The target is the DUF1090 domain-containing protein from Pseudomonas.

Target sequence: MRVFAACLPSVLLIQPMTASAAEARSTVPDDVSSYVIKRNNCDSLRGDIPEQDPADPDNIHRLASEANKYCKGTDQQLKQLKEKYAENESVLKRLSGYEEHIEADMSQ

Starting binder: NSLRDLAARFYRDLRRNFKELMKQDLSLEEFEEQMYQQINEEFREYRRERRRARRSEEELAEIDERILEIMAELFFEFKEEFIEEKRRREEEQQ

The predicted pose of the binder on its target:
């Protein structure tokens, strides 16, 4: 055994536990926040479609077209972010609520 | 121009909500979720308004991309302000 662990890691870990440091650790990175903003708008558009008047198919088709364009790439982006931040529990928790593979169910 | 007017509107609306949220005792995570929700509502309102605009799909896509960038920038500005205000309030309690 090269090093007595009790001397090194315990003292250093205590120093970063300020309230500001704890909030910084729970803060998601900018690229995750940008994804959240885009994906929430995508999900909101998808949720608006079934609320439309079924007697107005042109409006339904328009919303579906907008959703397809706006949501394009969000499945791959989600996968890439989960892989990039695989060691970050705060990020994974924040992204865990998003349904995977939503683009496969969307018409082109 | 219209993008500058949209940005000013988004800032005004988000700042109003920020002031209301600071009256509550929110965690950073709760604050972020409230801001995400309002940004989504602002974007939905804008998208409904633009249905009457005569613009090509290419122009609308460029505008949407720019709006997302603006919303992200505003979000980051208000998040930083929230963090600083929370730090200030914690110092006052000591």
């Amino acid at each position: 055994m090269r090093v007595f662990a009790a001397c090194l890691p315990s003292v250093l870990l205590i120093q970063p536990m300020t309230a500001s440091a704890a909030e910084a650790r729970s803060t998601v990175p900018d690229d995750v926040s940008s994804y959240v903003i885009k994906r929430n708008n995508c999900d909101s558009l998808r949720g608006d479609i079934p609320e439309q008047d079924p007697a107005d198919p042109d409006n339904i088709h328009r919303l579906a077209s907008e959703a397809n364009k706006y949501c394009k790439g969000t499945d791959q982006q989600l996968k890439q972010l989960k892989e990039k931040y695989a060691e970050n529990e705060s990020v994974l928790k924040r992204l865990s609520g998003y349904e995977e593979h939503i683009e496969a169910d969307m018409s082109q | 121009n219209s993008l500058r007017d949209l940005a000013a509107r988004f800032y005004r609306d988000l700042r109003r909500n920020f002031k209301e949220l600071m009256k509550q005792d929110l965690s950073l995570e709760e604050f972020e979720e409230q801001m995400y929700q309002q940004i989504n509502e602002e974007f939905r309102e804008y998208r409904r308004e633009r249905r009457r605009a005569r613009r090509s799909e290419e122009e609308l896509a460029e505008i949407d991309e720019r709006i997302l960038e603006i919303m992200a920038e505003l979000f980051f500005e208000f998040k930083e302000e929230f963090i600083e205000e929370k730090r200030r309030r914690e110092e006052e309690q000591q």

All structures and binding outcomes here are computed predictions rather than measurements.

## Variant 1

Problem: How does E32P/E33D/R51T/E90D compare with the starting binder, the first baseline?

Solution: It ranks far lower. The shorter D33 keeps the salt bridge to target R94, but the binder shifts, losing packing against target T27 and S33. Proline may distort the binder's helix 2, though no single replacement can be blamed.

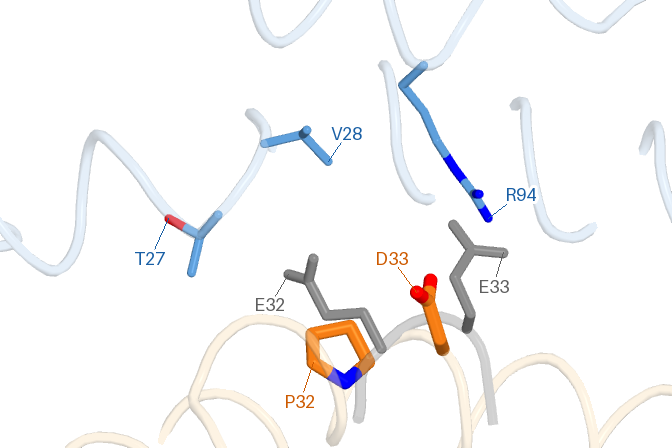
E33D and E32P are shown with target T27, V28 and R94, with old side chains gray, new ones orange and target residues blue. Throughout, dashed lines are the polar contacts of just the one model drawn; the text goes by what most predictions agree on, which may be fewer bonds.

## Variant 2

Problem: What does A61S do in helix 3?

Solution: Predicted affinity is higher, and this becomes the baseline. Neither alanine nor serine holds a target contact, so the effect is presumably indirect. Binder R47 gains a hydrogen bond to target N41, while binder R51 gains packing and a salt bridge with target E66.

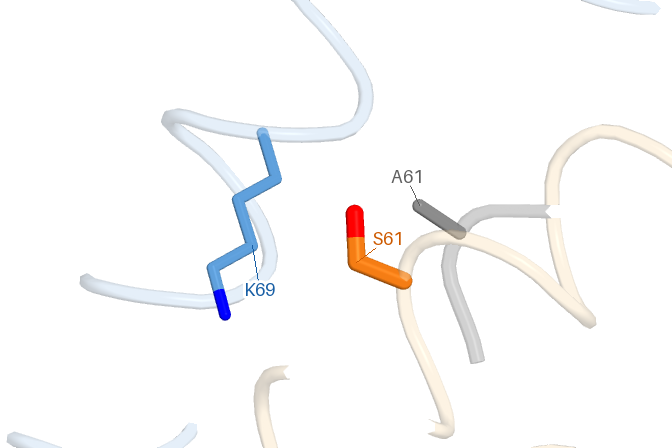
A61S is shown with target K69.

## Variant 3

Problem: How does E33F fare in helix 2?

Solution: It comes out far behind in the prediction. Glutamate forms a salt bridge with target R94, whereas phenylalanine finds no lasting partner. Packing against target S33 and E66 also diminishes. The charge pair probably helps anchor the helix.

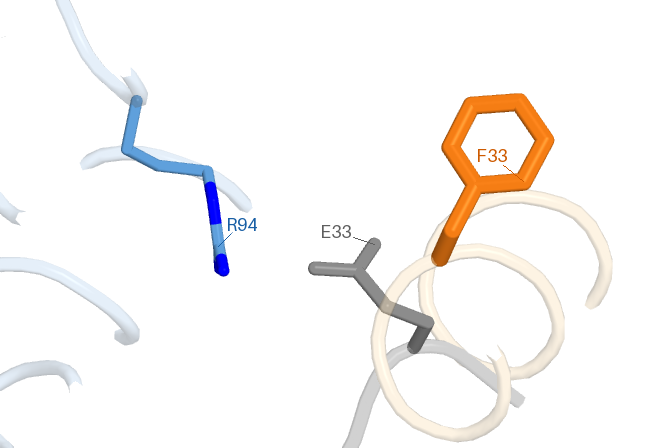
E33F is shown with target R94.

## Variant 4

Problem: What follows from E29Q/N40T/E57D/F76I?

Solution: Predicted affinity is about the same, so the baseline stays. D57 loses the hydrogen bond to target S65 and salt bridge to target K69, and I76 reaches target D30 but no longer S33. New packing by binder L68 and A72, against target N41 and S34 respectively, may compensate.

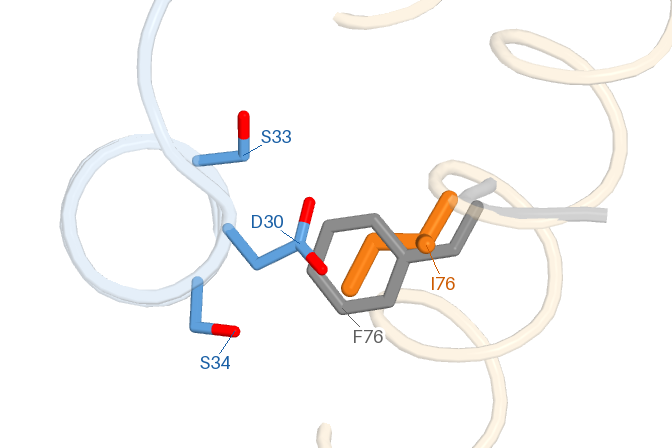
F76I appears with target D30, S33 and S34.

## Variant 5

Problem: Where does R44K/R47L/F75Y/F76Q rank?

Solution: It is far inferior by the score. L47 still meets target L45 but cannot make arginine's polar bonds to target N41 and D48. Y75 loses target S33, and Q76 trades packing for hydrogen bonds with target D30 and S33. Reduced nonpolar cover around that serine may contribute.

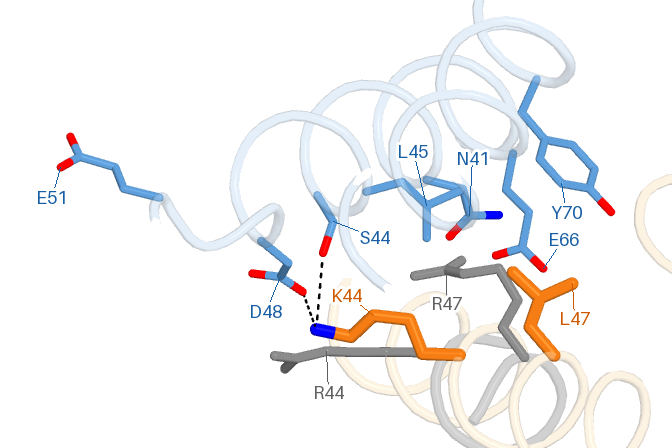
R47L and R44K appear with target N41, S44, L45, D48 and E51.

## Variant 6

Problem: What is the effect of K79F in helix 3?

Solution: It is predicted to destabilize the complex greatly. The binder can no longer be placed reliably. The original lysine only grazes target T27 and V28, so its contacts do not explain the loss.

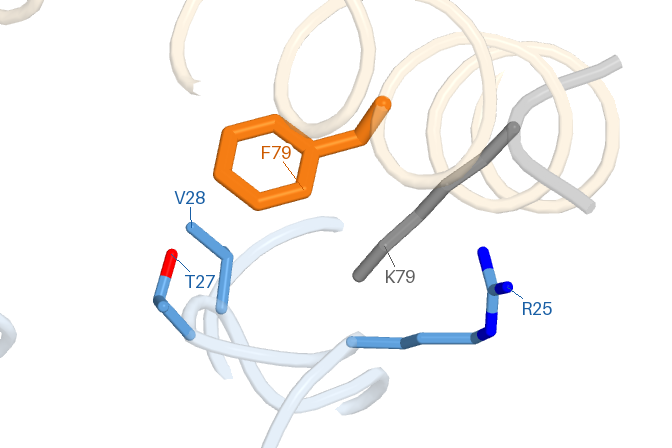
K79F is drawn with target R25, T27 and V28.

## Variant 7

Problem: How does F76Y, which adds a hydroxyl, compare?

Solution: Predicted affinity is much lower. Phenylalanine rests against target D30 and S33, and tyrosine keeps only D30. Isoleucine loses the same contact in variant 4 without an overall penalty, so the difficulty may lie in accommodating the hydroxyl.

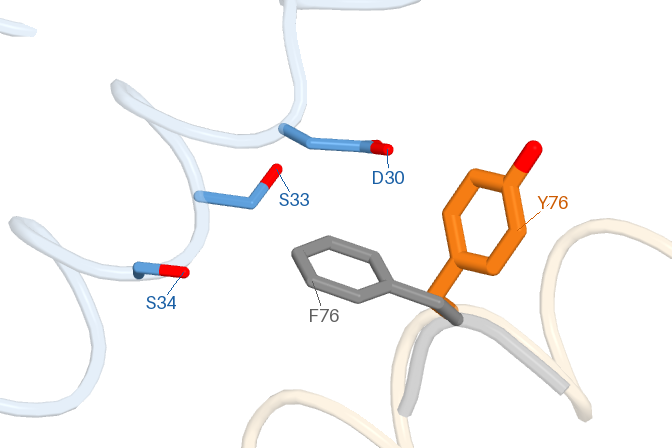
F76Y is drawn with target D30, S33 and S34.

## Variant 8

Problem: What happens with E33F/N40H/F43L/R47L, all in helix 2?

Solution: The variant ranks far lower. No dependable binding arrangement emerges, so new contacts cannot be read. E33F removes the charge pair with target R94 and is costly alone, which leaves the other replacements unjudged.

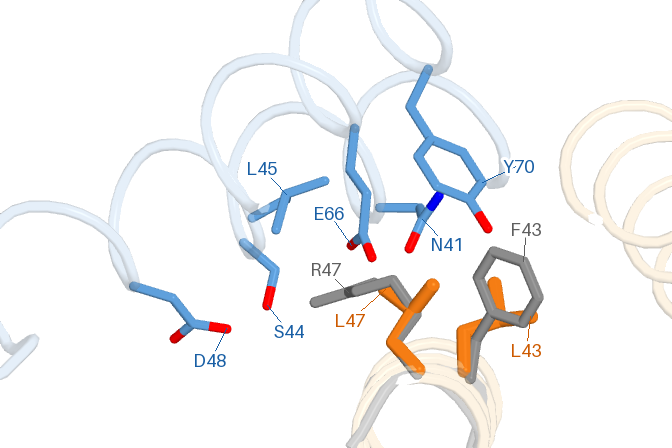
R47L and F43L, overlaid on the baseline pose, appear with target N41, L45, D48 and Y70.

## Variant 9

Problem: How does R50Q/S61P/D64E/A72G fare?

Solution: It falls far behind in the prediction, and its placement is uncertain. In the baseline, binder R50 and D64 both hydrogen-bond to target Y70, and R50 pairs with target E66. The replacements may disturb this network, while proline and glycine may weaken helix 3.

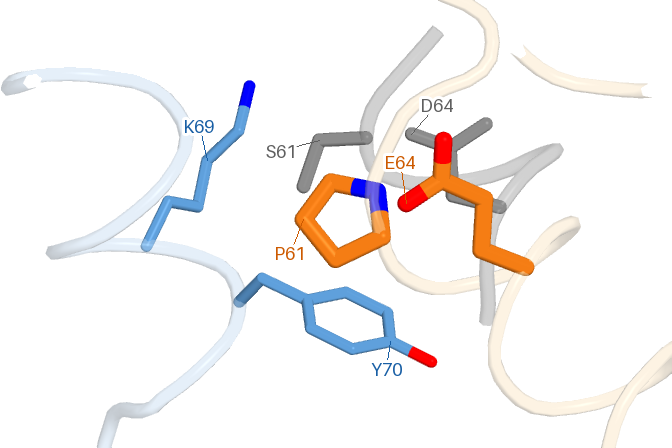
D64E and S61P are shown with target K69 and Y70.

## Variant 10

Problem: What does E32Y/R44I/S61W/D64F do?

Solution: Predicted affinity is far lower, with no trustworthy model of the complex. Isoleucine cannot reproduce binder R44's salt bridges to target D48 and E51, nor phenylalanine binder D64's hydrogen bond to target Y70. Hydrophobic groups plausibly suit these polar roles poorly.

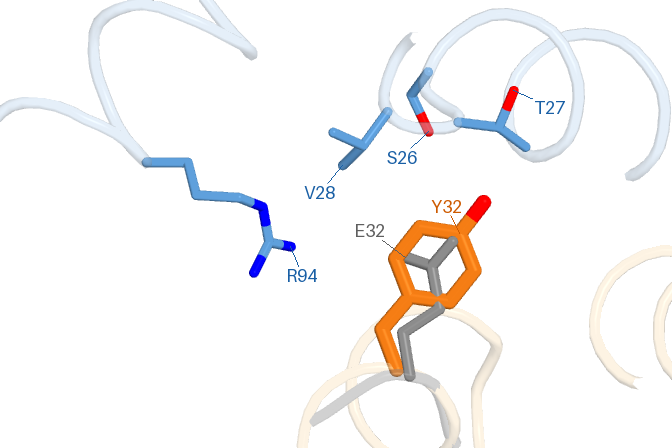
E32Y is shown with target S26, T27, V28 and R94.

## Variant 11

Problem: Where does N40S/R44K/E57K/F76Y stand?

Solution: By the score, it is greatly inferior. K44 pairs with target D48 but not E51, and the charge reversal at binder position 57 removes the bonds to target S65 and K69. F76Y again loses target S33 and, given variant 7, could account for the drop itself.

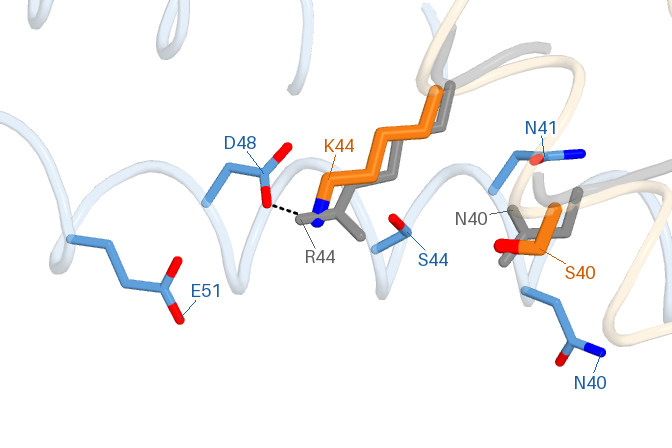
R44K and N40S appear with target N40, S44, D48 and E51.

## Variant 12

Problem: What follows from F43L/R47L/D64N/L68F?

Solution: It comes out ahead in the prediction and becomes the baseline, retaining A61S. F68 spans target K38, N41 and Y70, where leucine reaches only Y70. L43 keeps target N41 but releases Y70. L47 gives up arginine's polar bonds and lies against target L45, E66 and Y70, while N64 preserves the hydrogen bond to that tyrosine.

Moving the aromatic ring from helix 2 to helix 3 may fill this patch better, but the credit belongs to the set. R47L also occurs in variants 5 and 8, and F43L in variant 8, so the accompanying replacements appear to matter.

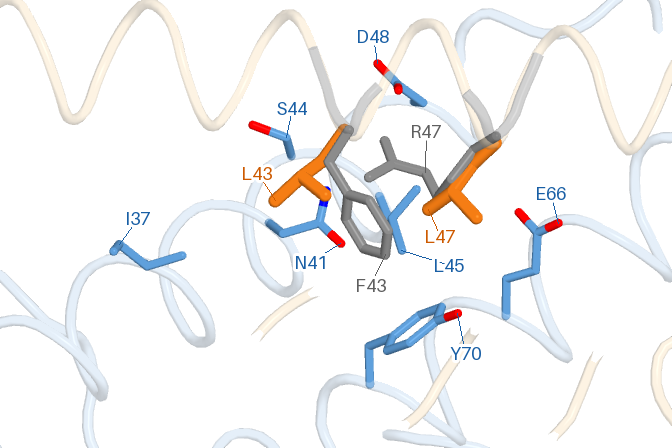
R47L and F43L appear with target N41, L45, D48, E66 and Y70.

## Variant 13

Problem: How does L47I/R50Y/R51H/E57S compare?

Solution: It ranks lower. Both arginine salt bridges to target E66 disappear, I47 leaves target E66 and Y70 for S44 and D48, and S57 lacks the hydrogen bond to target S65. The binder shifts, perhaps because its hold around that glutamate is loosened.

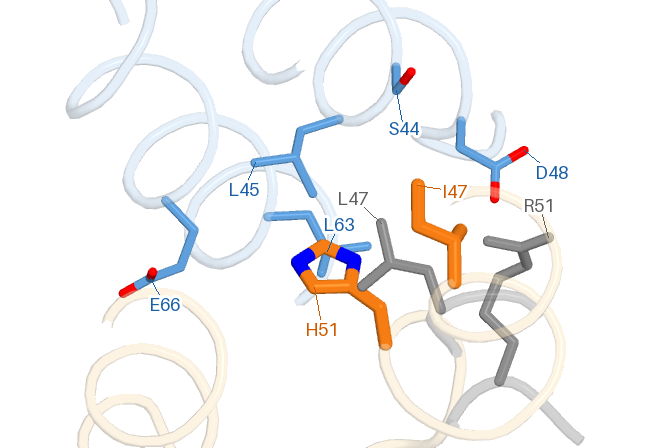
R51H and L47I appear with target L45, D48, L63 and E66, with the old binder overlaid on the new pose.

## Variant 14

Problem: What is the effect of Y36F/L47I/E57N/F76L?

Solution: It is predicted to destabilize the complex. F36 retains its packing and adds target V28, but has no hydroxyl to bond with target S33. L76 also loses that serine, I47 holds only target L45, and N57 releases target S65. Several small losses may add up.

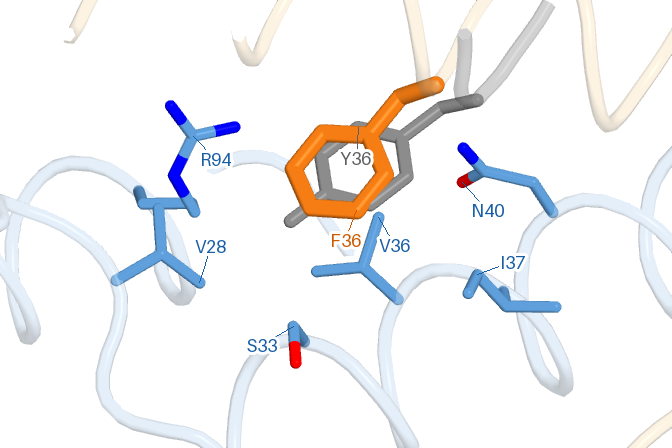
Y36F is drawn with target V28, S33, V36 and I37.

## Variant 15

Problem: Where does E32L/Y36E/L43Q/F68M rank?

Solution: It ranks much lower. In a shifted pose, E36 pairs with target R94 but abandons target S33 and I37, and binder E33 loses its own bridge to that arginine. M68 exchanges target K38 for I37. New contacts, including Q43's hydrogen bond to target N41, apparently cannot compensate.

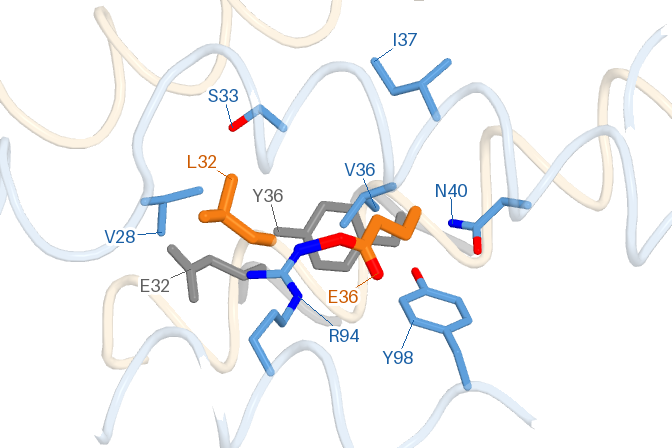
Y36E and E32L are drawn with target V28, S33, V36, I37 and R94.

## Variant 16

Problem: What does F68V do on its own?

Solution: Predicted affinity is lower. Valine touches target K38 and Y70 but not N41, suggesting that the ring's reach is useful. Valine's weaker preference for helices may also contribute.

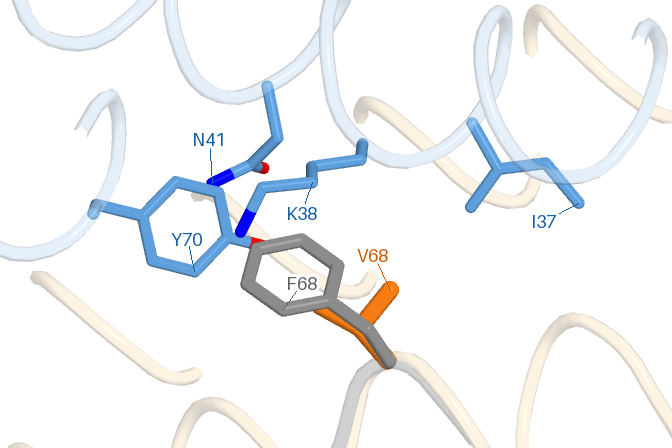
F68V is shown with target I37, K38, N41 and Y70.

## Variant 17

Problem: How does E32A fare in helix 2?

Solution: It comes out roughly level in the prediction and is not kept. Glutamate has no persistent partner, while alanine meets target V28. The binder shifts, gaining packing on target R94 and losing some on target I37, changes that may cancel.

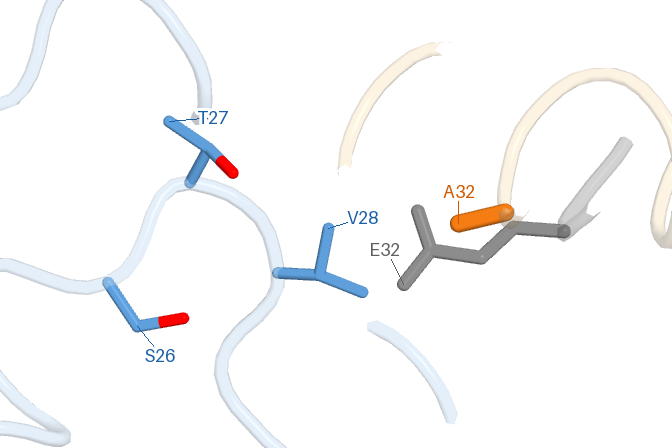
E32A is shown with target S26, T27 and V28.

## Variant 18

Problem: What does E33F do in the current baseline?

Solution: It is far inferior by the score, and the binder's position is unresolved. As in variant 3, phenylalanine cannot form the salt bridge to target R94. The repacking around target Y70 does not seem to make that pair dispensable.

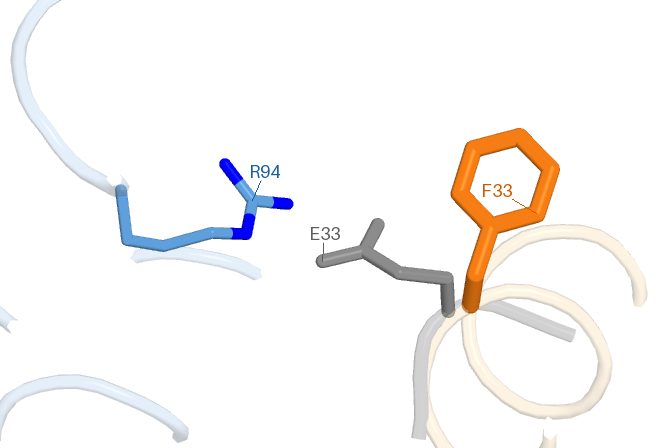
E33F, overlaid on the baseline pose, appears with target R94.

## Variant 19

Problem: What happens with E33Q/L43I/R44K/F68E?

Solution: Predicted affinity is far lower. The binder sits differently: Q33 loses target R94, which now pairs with E68, while I43 and K44 move to target N40 and D43. Removing one negative charge and placing another in a packing position may favor this rearrangement.

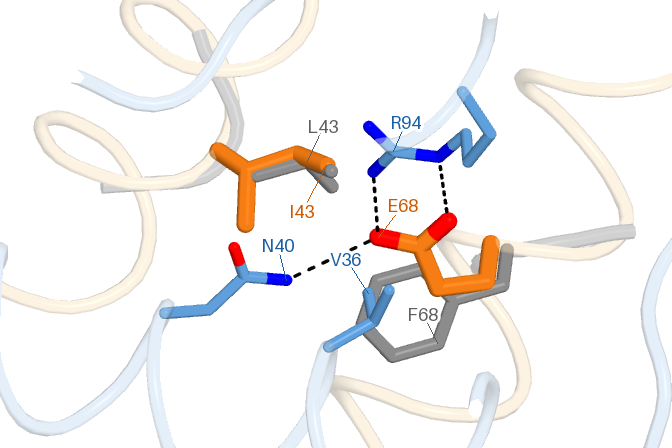
F68E and L43I appear with target V36, N40 and R94, with the old binder overlaid on the new pose.

## The resulting design

The best design by prediction is variant 12, which carries F43L/R47L/A61S/D64N/L68F and ranks higher than the start, with a confidently modelled interface.

Final sequence: NSLRDLAARFYRDLRRNFKELMKQDLSLEEFEEQMYQQINEELREYLRERRRARRSEEELSEINERIFEIMAELFFEFKEEFIEEKRRREEEQQ

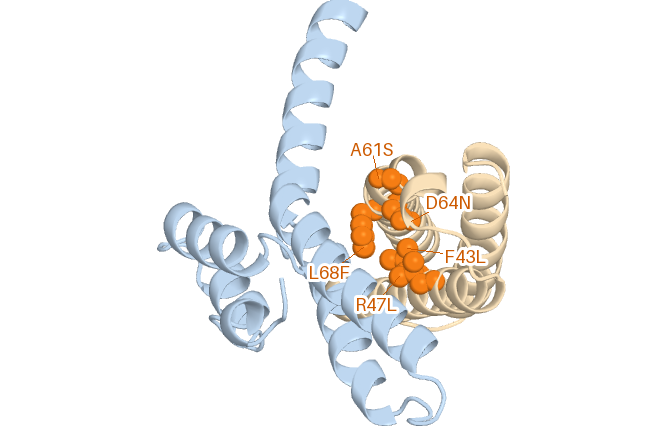
The whole final complex shows the target in pale blue, the binder in pale orange and side chains that differ from the start as orange spheres.

## What the target wants

The predictions favor a nonpolar center on binder helices 2 and 3: leucines at 43 and 47 combined with a large aromatic at 68, covering target K38, N41, L45 and Y70. Nearby, binder Y36, I39, F75 and F76 cover the target helix from D30 to I37, with Y36 also hydrogen-bonding to target S33. Single replacements support phenylalanine over valine at 68 and over tyrosine at 76.

Around this packing, the predictions favor matched polar partners, most clearly binder E33 for target R94. The best design also pairs binder R44 with target D48, binder R50 and R51 with target E66, and binder N64 with target Y70, though these positions change only in groups. Serine is favored over alanine at binder position 61 despite making no lasting contact.

The predictions argue against phenylalanine at binder positions 33 and 79. Less directly, they disfavor prolines within the helices, negative charges at packing positions 36 and 68, and removal of both arginines that face target E66.